# Fitting a nanobody to an anti-sigma regulatory factor

A phenylalanine ring stands out from a helical surface of the target, an anti-sigma regulatory factor from Actinomycetota. The site pairs this ring and its largely nonpolar neighbors with a stretch rich in acidic residues.

Target sequence: MVDTIDLAVPADPIYVGLIRSAAAHIAAHADLTLDAIDDLRLAVDEAFAVLIAHNPESGTVSVRFHIHADHLAVEMTGPSGGPEPDRSSFAWTVLTALVHEVTTEVLPGKLVKLTLTAKAVASA

Starting nanobody (VHH) sequence: QLQLVESGGGLVQAGGSMRLSCAASGSVIDYVMGWHRQAPGKQRELVAAIVSNKTIYDDSVKGRFTISRDNTKNTVYLQMNSLKVEDTAVYYCARREMGGKGYAYWGQGTQVTVSS

Predicted starting complex, target first:
């Protein structure tokens, strides 16, 4: 069974802290290590920045957490208004270093979805 | 205000080695720290980054450059070995800021010149 948790905030940097805190809390329940939790917090920050980079106006960043037995998937959708993230960018490089997998998808309405996958590992 | 001060640049012959330092006036732990470089007439490009215990390298420097940090001195290093003329650039230290804008603090840069 996969538990899901949904969160949405205005597309404004002042709200990224809420997403970051939720991600850390959920990651702890998904048995991620402390290092992986810290990495995910940084990845969520970077992903949020990517999703709002081209749209300074109001909109929504939607986050869905999928809690699996061996991993946590975080889907973040925002009102990009611009192109899909460049795979050669610093942001992409940081994301792929912090989590197991990063994928992107362009959605109707000029929305972009980033999916971050962080593995759970057995406690040492 | 966070300040980043690069040092260690200069002139070196191809095949040589050089170590750059980036002294931060604040913490470098829990942040993405990076070295970027800009050659004349080119865009600034990522060279190496360190986040948590993970390191990232541009393909052109992989195996030749090593990024490291000393959290007790708030300092980040770039060890550059087997230098090539193509590595000639101004090297910048950067700290990525949290807060969802991708904001970063940048140093003023240090010149590295590799002669043939």
């Amino acid at each position: 069974m996969v538990d899901t948790i949904d969160l949405a905030v205005p597309a404004d940097p002042i709200y990224v802290g809420l997403i970051r805190s939720a991600a850390a809390h959920i990651a702890a329940h998904a048995d991620l290590t402390l290092d992986a939790i810290d990495d995910l917090r940084l990845a969520v920050d970077e992903a949020f920045a990517v999703l709002i980079a081209h749209n300074p106006e109001s909109g929504t960043v939607s986050v869905r957490f999928h809690i699996h037995a061996d991993h946590l998937a975080v889907e973040m959708t925002g009102p990009s208004g611009g192109p899909e993230p460049d795979r050669s960018s610093f942001a992409w490089t940081v994301l792929t270093a912090l989590v197991h997998e990063v994928t992107t998808e362009v959605l109707p309405g000029k929305l972009v979805k980033l999916t971050l996958t962080a593995k759970a590992v057995a406690s040492a | 205000q966070l300040q980043l001060v690069e040092s260690g640049g200069g002139l070196v012959q191809a095949g040589g080695s050089m170590r750059l330092s980036c002294a931060a006036s604040g913490s470098v732990i829990d942040y993405v720290m990076g070295w970027h470089r800009q050659a004349p007439g080119k865009q600034r490009e990522l060279v190496a980054a360190i986040v948590s215990n993970k390191t990232i390298y541009d393909d052109s420097v992989k195996g030749r450059f090593t990024i490291s940090r000393d959290n007790t001195k708030n300092t980040v290093y770039l060890q550059m070995n087997s230098l090539k003329v193509e590595d000639t650039a101004v090297y910048y230290c950067a700290r990525r800021e949290m807060g969802g804008k991708g904001y970063a603090y940048w140093g003023q840069g240090t010149q590295v010149t590799v002669s043939s």

All structures and outcomes here are computed predictions, not laboratory measurements. Residues are numbered sequentially along each chain, without an antibody numbering scheme.

Initially, the binder's CDR2 meets target Asp39, Thr93, Ala97 and Leu98, while CDR3 reaches target Arg20, Leu42, Asp45, Glu46 and Phe90. Framework residues also rest against Phe90, and CDR1 touches target Val94. Each mutant is built from the current lead, the best design so far.

## 1. S52I

S52I in CDR2 may render the binder less potent at binding than the starting design, according to the prediction. Ser52 hydrogen-bonds to target Asp39, whereas the mutant has no reliable pose. A branched, nonpolar side chain is plausibly a poor neighbor for that carboxylate.

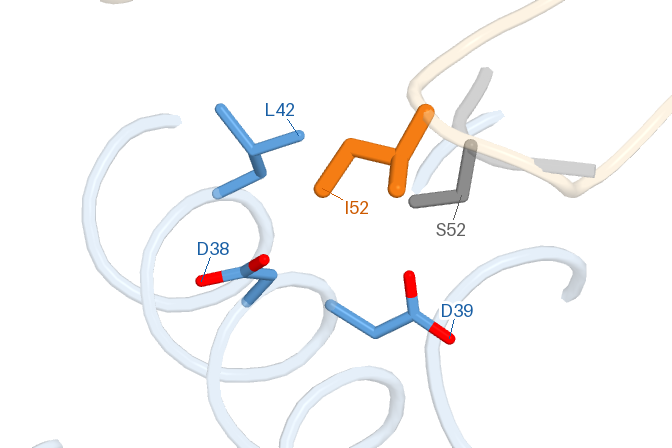
S52I near target Asp38, Asp39 and Leu42, with the old side chain gray, the new one orange and target residues blue. These views use one predicted model apiece and draw its polar contacts as dashes; the discussion ignores those that don't recur across predictions.

## 2. N53P

With N53P in CDR2, predicted binding drops. Asn53 only grazes target Asp35, yet the mutant cannot be placed with confidence. Proline restricts the backbone and removes its amide hydrogen, so the cost may lie in loop shape.

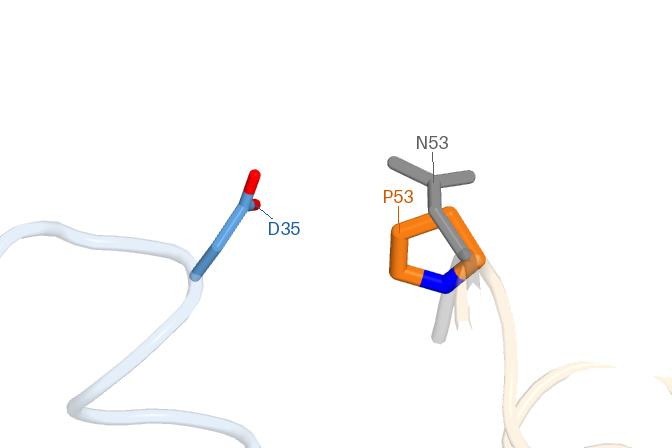
N53P beside target Asp35.

## 3. S52R

The S52R mutant is predicted to bind tighter than the starting design. Serine's hydrogen bond to target Asp39 gives way to salt bridges with Asp35, Asp38 and Asp39, plus packing against Asp38 and Leu42. A long, positive side chain appears to suit this acidic cluster, and the mutant becomes the current lead.

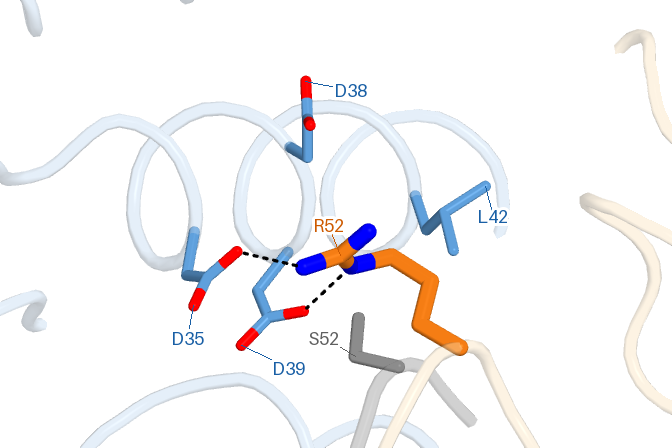
S52R with target Asp35, Asp38, Asp39 and Leu42.

## 4. Y103F

When Y103F is introduced into CDR3, modelled binding improves. Tyr103 has no consistent contact, but Phe103, lacking the hydroxyl, settles against target Phe90.

The pose also shifts. Binder Asp30 gains packing with target Leu42, and binder Ile56 with Phe90. The backbones of binder Gly99 and Gly100 lose their hydrogen bonds to target Asp45, with Gly99 bonding to Glu46 instead. Both the aromatic pairing and the new seating may contribute. Y103F is kept.

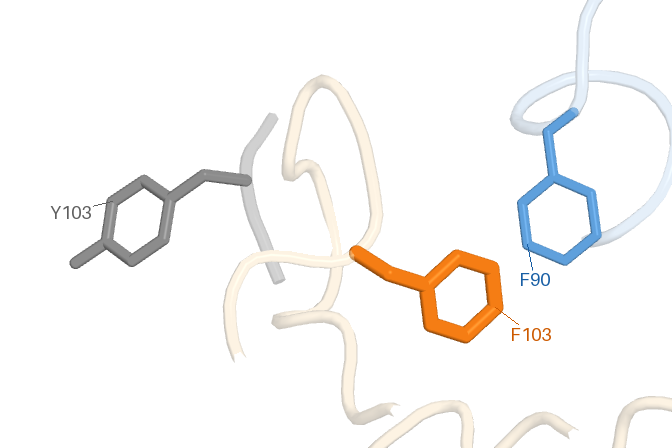
Y103F beside target Phe90, with the old binder laid onto the new pose.

## 5. R52E

R52E is expected to make the binder far less potent at binding than the current lead. Arg52 pairs with target Asp35, Asp38 and Asp39, while glutamate yields no dependable pose. Repulsion between negative charges is the likely cause.

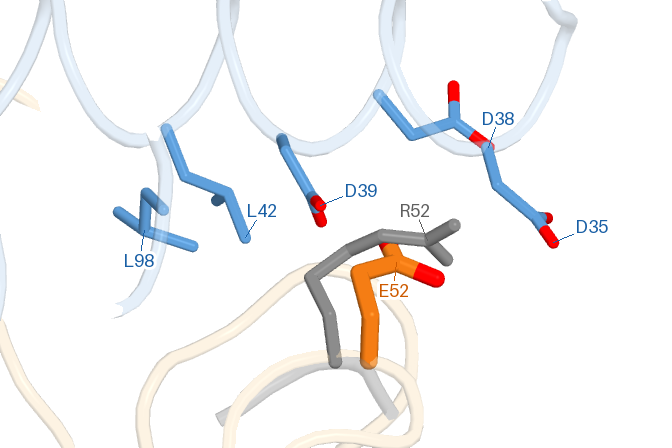
R52E with target Asp35, Asp38, Asp39, Leu42 and Leu98.

## 6. R52G and I56T

Given R52G and I56T together, computed binding drops sharply. The CDR2 mutations remove Arg52's salt bridges and put a smaller, polar residue where Ile56 leans against target Phe90 and Thr93. No trustworthy pose emerges, and this mutant cannot separate the two effects.

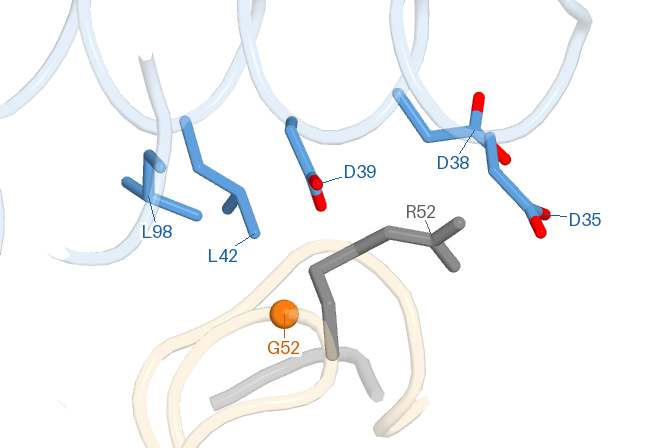
R52G near target Asp35, Asp38, Asp39, Leu42 and Leu98.

## 7. N53S and M98I

The mutant carrying N53S and M98I is predicted to bind tighter than the current lead. Asn53's faint touch on target Asp35 disappears, and Ser53 has no steady partner. In CDR3, Ile98 retains methionine's packing against target Leu42 and Glu46 and adds Asp45. The shorter, branched side chain may fit more snugly, but neither mutation can take sole credit. Both are carried forward.

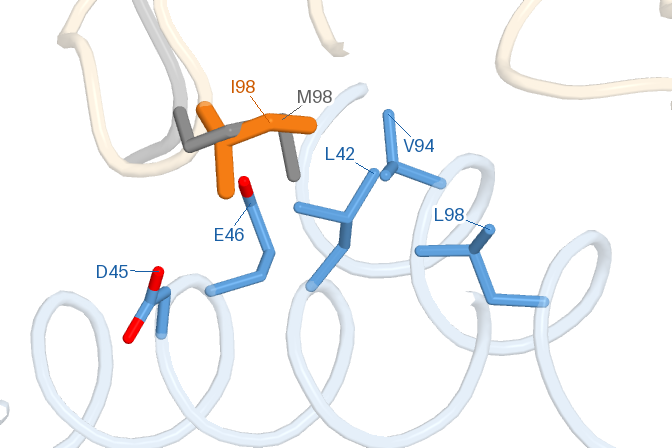
M98I with target Leu42, Asp45, Glu46, Val94 and Leu98.

## 8. I98F

When I98F enters the current lead, predicted binding is greatly weakened. Phe98 still meets target Leu42 and Asp45 but loses Glu46. The backbone bond from binder Gly99 moves from Glu46 to Asp45, and binder Asp30 leaves Leu42. The ring seems too bulky for the existing arrangement, and a new hydrogen bond from binder Lys54 to the target's Ala97 backbone does not compensate.

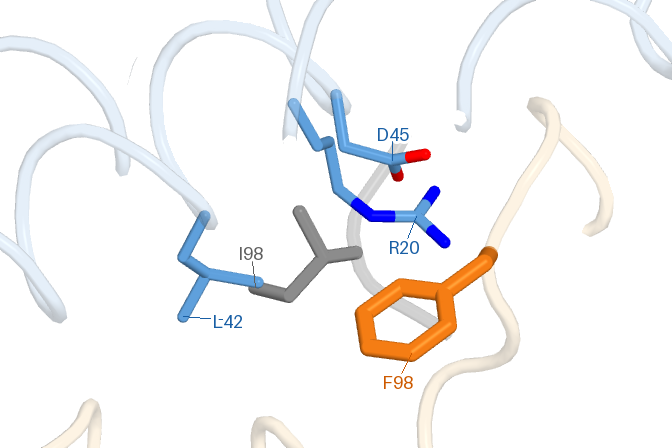
I98F near target Arg20, Leu42 and Asp45, with the old binder laid onto the new pose.

## 9. R96K

R96K in CDR3 is predicted to leave the binder less potent at binding. Lysine preserves both the salt bridge to target Glu46 and the packing against Phe90, so its own contacts do not explain the decline. Elsewhere, binder Asp30 loses target Leu42 and binder Ile56 loses Phe90, suggesting that arginine's broad, flat tip helps seat the nanobody.

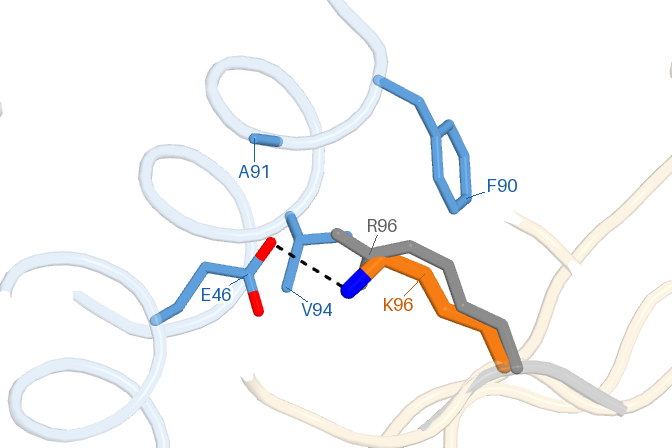
R96K with target Glu46, Phe90, Ala91 and Val94.

## 10. G99W

With G99W, modelled binding falls steeply. Gly99 brings the CDR3 backbone close enough to hydrogen-bond with target Glu46, while the mutant finds no convincing pose. This spot may lack room for a side chain or need glycine's backbone freedom.

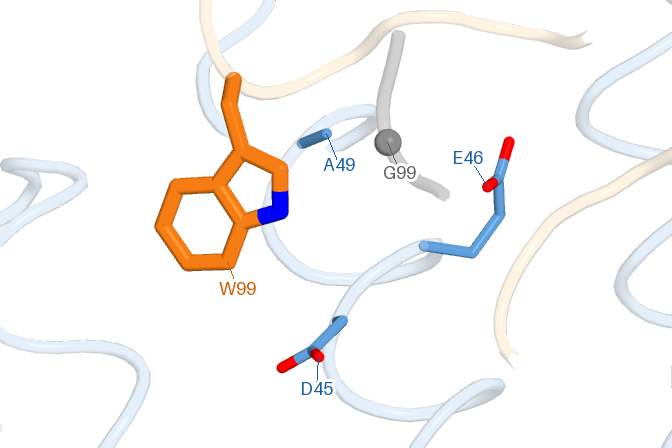
G99W near target Asp45, Glu46 and Ala49, with the mutant laid onto the earlier design's pose.

## 11. R52G

The R52G mutant is computed to bind tighter than the current lead. Arginine's salt bridges and packing vanish, leaving Gly52 just brushing target Asp39 and Leu42. However, binder Ser53 now rests against target Asp35 and hydrogen-bonds to Asp39 through both backbone and side chain. Glycine plausibly lets the loop settle so that its neighbor can take over.

R52G is kept. Mutant 6 also contains it, but alongside Thr56, Asn53 and Met98, so the contrast could reflect I56T, the different background or both.

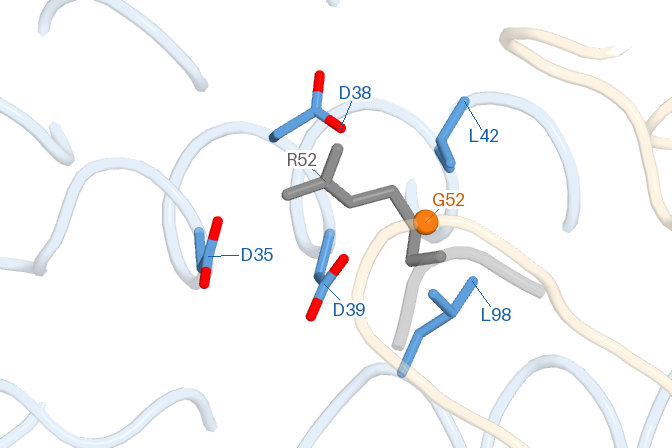
R52G with target Asp35, Asp38, Asp39, Leu42 and Leu98.

## 12. S53F and I98K

When S53F and I98K are introduced, predicted binding is much weakened. Phe53 lies against target Asp35 and Asp38 but lacks serine's hydrogen bonds to Asp39. Lys98 keeps only Asp45 of isoleucine's partners and brings positive charge near target Arg20. Binder Gly99 also loses its bond to target Glu46. Either mutation could be responsible.

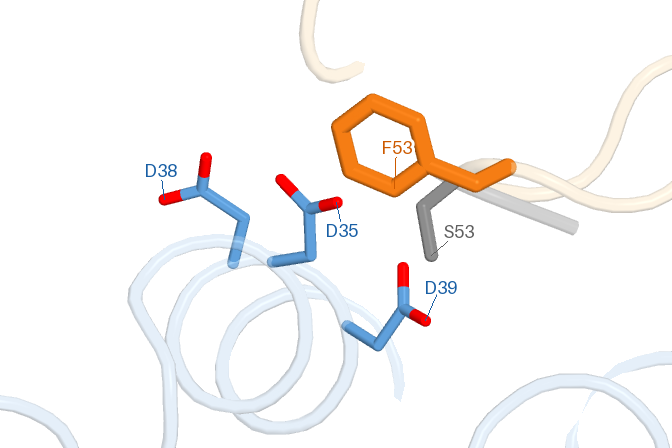
S53F beside target Asp35, Asp38 and Asp39.

## 13. V51L

V51L in CDR2 is expected to render the binder far less potent at binding. Val51 contacts target Leu98, and leucine adds Val94. Yet binder Asp30 and Ile98 both lose target Leu42, and binder Lys54 loses target Ala97. The longer side chain may prop the surfaces apart, so a local gain can be costly overall.

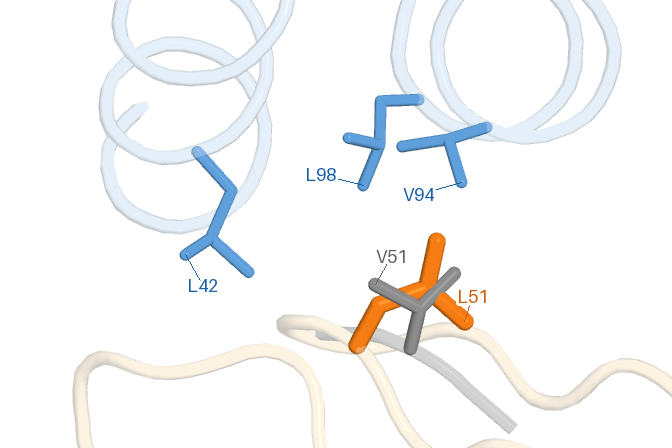
V51L with target Leu42, Val94 and Leu98.

## 14. G99R and F103L

Given G99R and F103L, computed binding drops sharply. Arg99 touches target Asp45, but forfeits glycine's backbone bond to Glu46 and approaches the target's similarly charged Arg20. Leu103 fails to maintain phenylalanine's contact with target Phe90, which binder Ile56 also loses. Both mutations look unfavorable, though their shares are unknown.

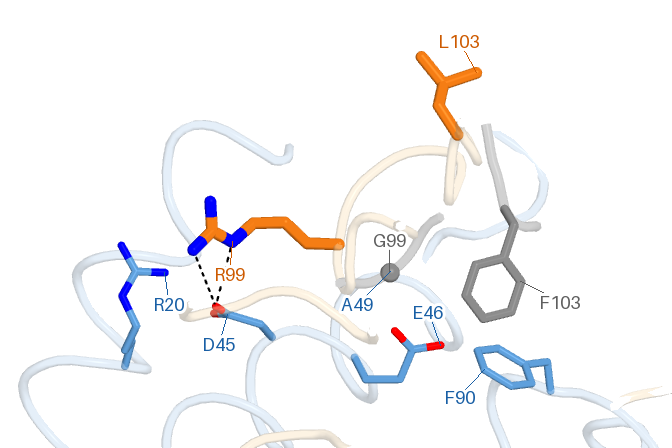
G99R and F103L with target Arg20, Asp45, Glu46, Ala49 and Phe90.

## 15. G99T

The G99T mutant is predicted to bind far more weakly than the current lead. The backbone bond to target Glu46 is replaced by glancing contact with target Pro13 and Ile52, while binder Asp30 and Ile98 come away from target Leu42. That even a modest side chain fares so poorly strengthens the case for glycine.

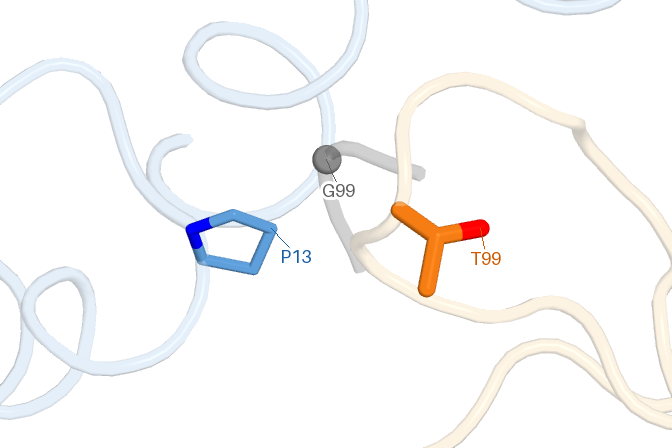
G99T near target Pro13, with the old binder laid onto the new pose.

## 16. D30S

When D30S is introduced into CDR1, modelled binding is essentially unchanged. Asp30 forms a salt bridge with target Arg41 and lies against Leu42, whereas serine merely skims Leu42. The salt bridge may do little more than repay the cost of shedding water. The current lead retains Asp30.

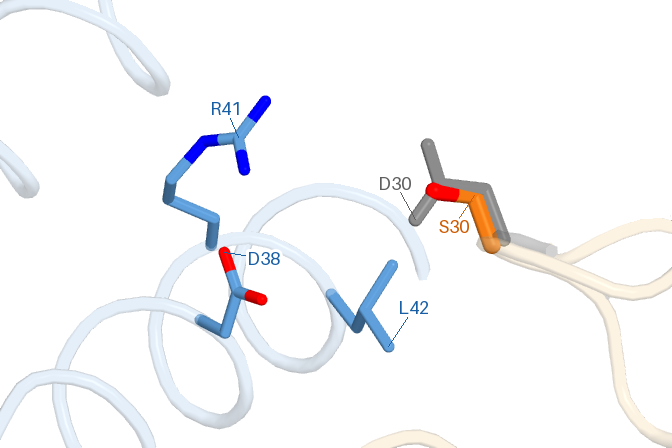
D30S with target Asp38, Arg41 and Leu42.

## 17. A49W

A49W in CDR2 is predicted to make the binder much less potent at binding. Binder Ala49 hardly reaches target Phe90, while tryptophan presses against Phe90 and Thr93. In exchange, binder Leu46 loses Phe90 and binder Ile56 loses both. The large ring apparently displaces residues that already cover this patch.

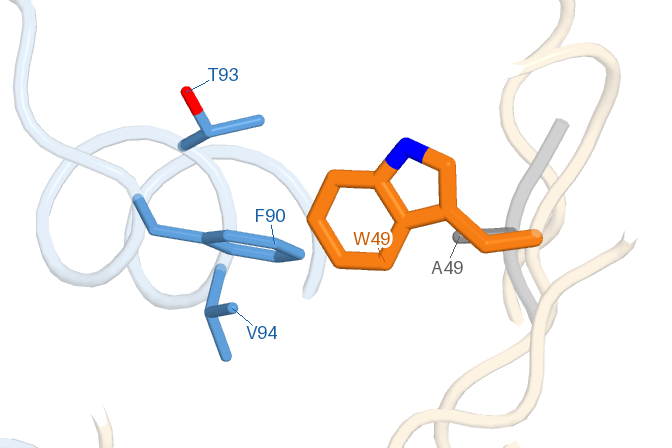
A49W with target Phe90, Thr93 and Val94.

## 18. A49L and I98R

With A49L and I98R, predicted binding falls steeply. Leu49 makes fuller contact than alanine with target Phe90, but binder Val32 loses that ring. Arg98 gains a salt bridge to target Asp45 while giving up Leu42 and Glu46 and nearing the target's positive Arg20. Crowding, repulsion or both may outweigh the new contacts.

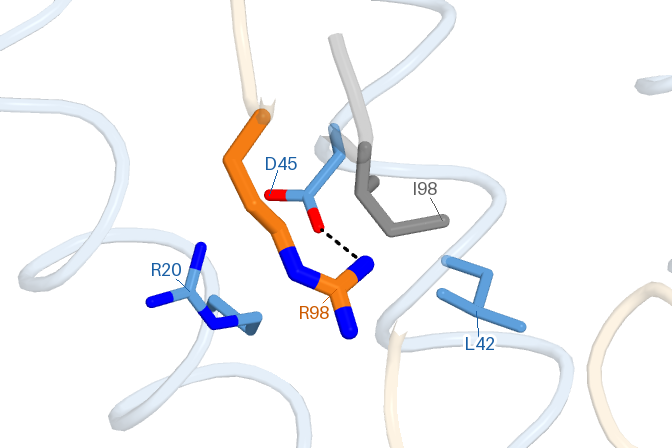
I98R near target Arg20, Leu42 and Asp45, with the old binder laid onto the new pose.

## 19. I98F

The I98F mutant, now in the Gly52 background, is computed to bind far more weakly than the current lead. Phe98 keeps target Leu42 and Asp45 but trades Glu46 for Arg20. Binder Asp30, Lys54 and Ile56 lose their packing against target Leu42, Ala97 and Phe90, respectively. As in mutant 8, the ring seems to disturb the wider interface.

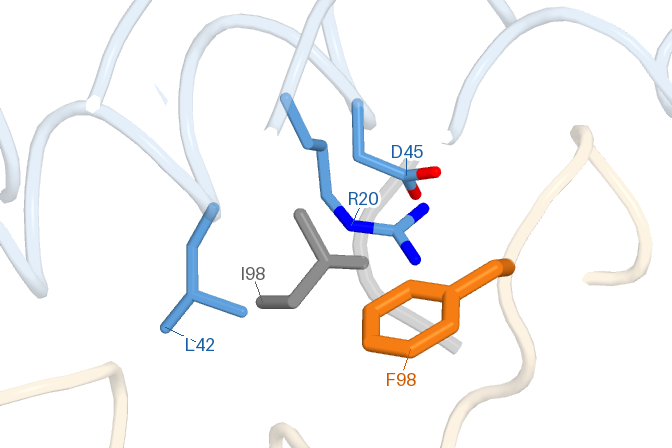
I98F with target Arg20, Leu42 and Asp45, the old binder laid onto the new pose.

## What this target wants from a binder

The best design is mutant 11, which differs from the start by S52G, N53S, M98I and Y103F. It is predicted to bind far better than the starting nanobody, with a confidently modelled interface.

Final sequence: QLQLVESGGGLVQAGGSMRLSCAASGSVIDYVMGWHRQAPGKQRELVAAIVGSKTIYDDSVKGRFTISRDNTKNTVYLQMNSLKVEDTAVYYCARREIGGKGFAYWGQGTQVTVSS

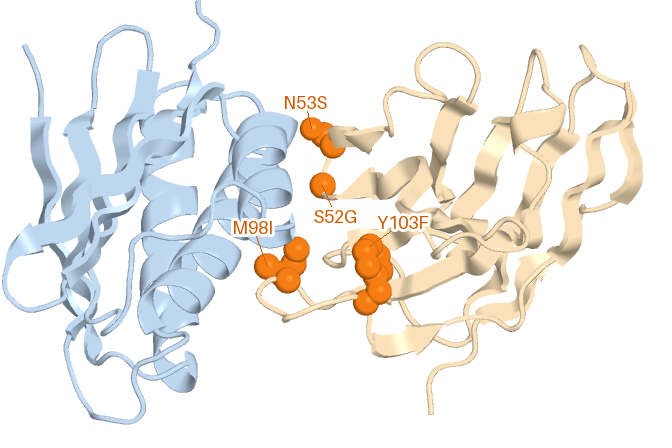
The final complex, with the target pale blue, the binder pale orange and side chains that differ from the start as orange spheres.

The predictions favor surrounding target Phe90 with binder Val32, Leu46, Ile56, Arg96 and Phe103. Phenylalanine is preferred to tyrosine at 103, and arginine to lysine at 96, where it also pairs with target Glu46. Binder Ala49 and Val51 appear best left small, since added bulk comes with lost packing elsewhere.

On the acidic stretch, the favored arrangement is binder Gly52 beside Ser53, with the serine hydrogen-bonding to target Asp39 and binder Lys54 supplying a salt bridge. Arginine at 52 beats serine but yields to glycine in the later design, while isoleucine and especially glutamate are disfavored, as is proline at 53.

In CDR3, the predictions favor an aliphatic residue such as Ile98 against target Leu42, followed by Gly99 with its backbone bonded to target Glu46. They argue against an aromatic ring at 98, a side chain at 99 and, more tentatively, positive charge near target Arg20. Throughout, an added contact is best judged by what happens to the rest of the interface.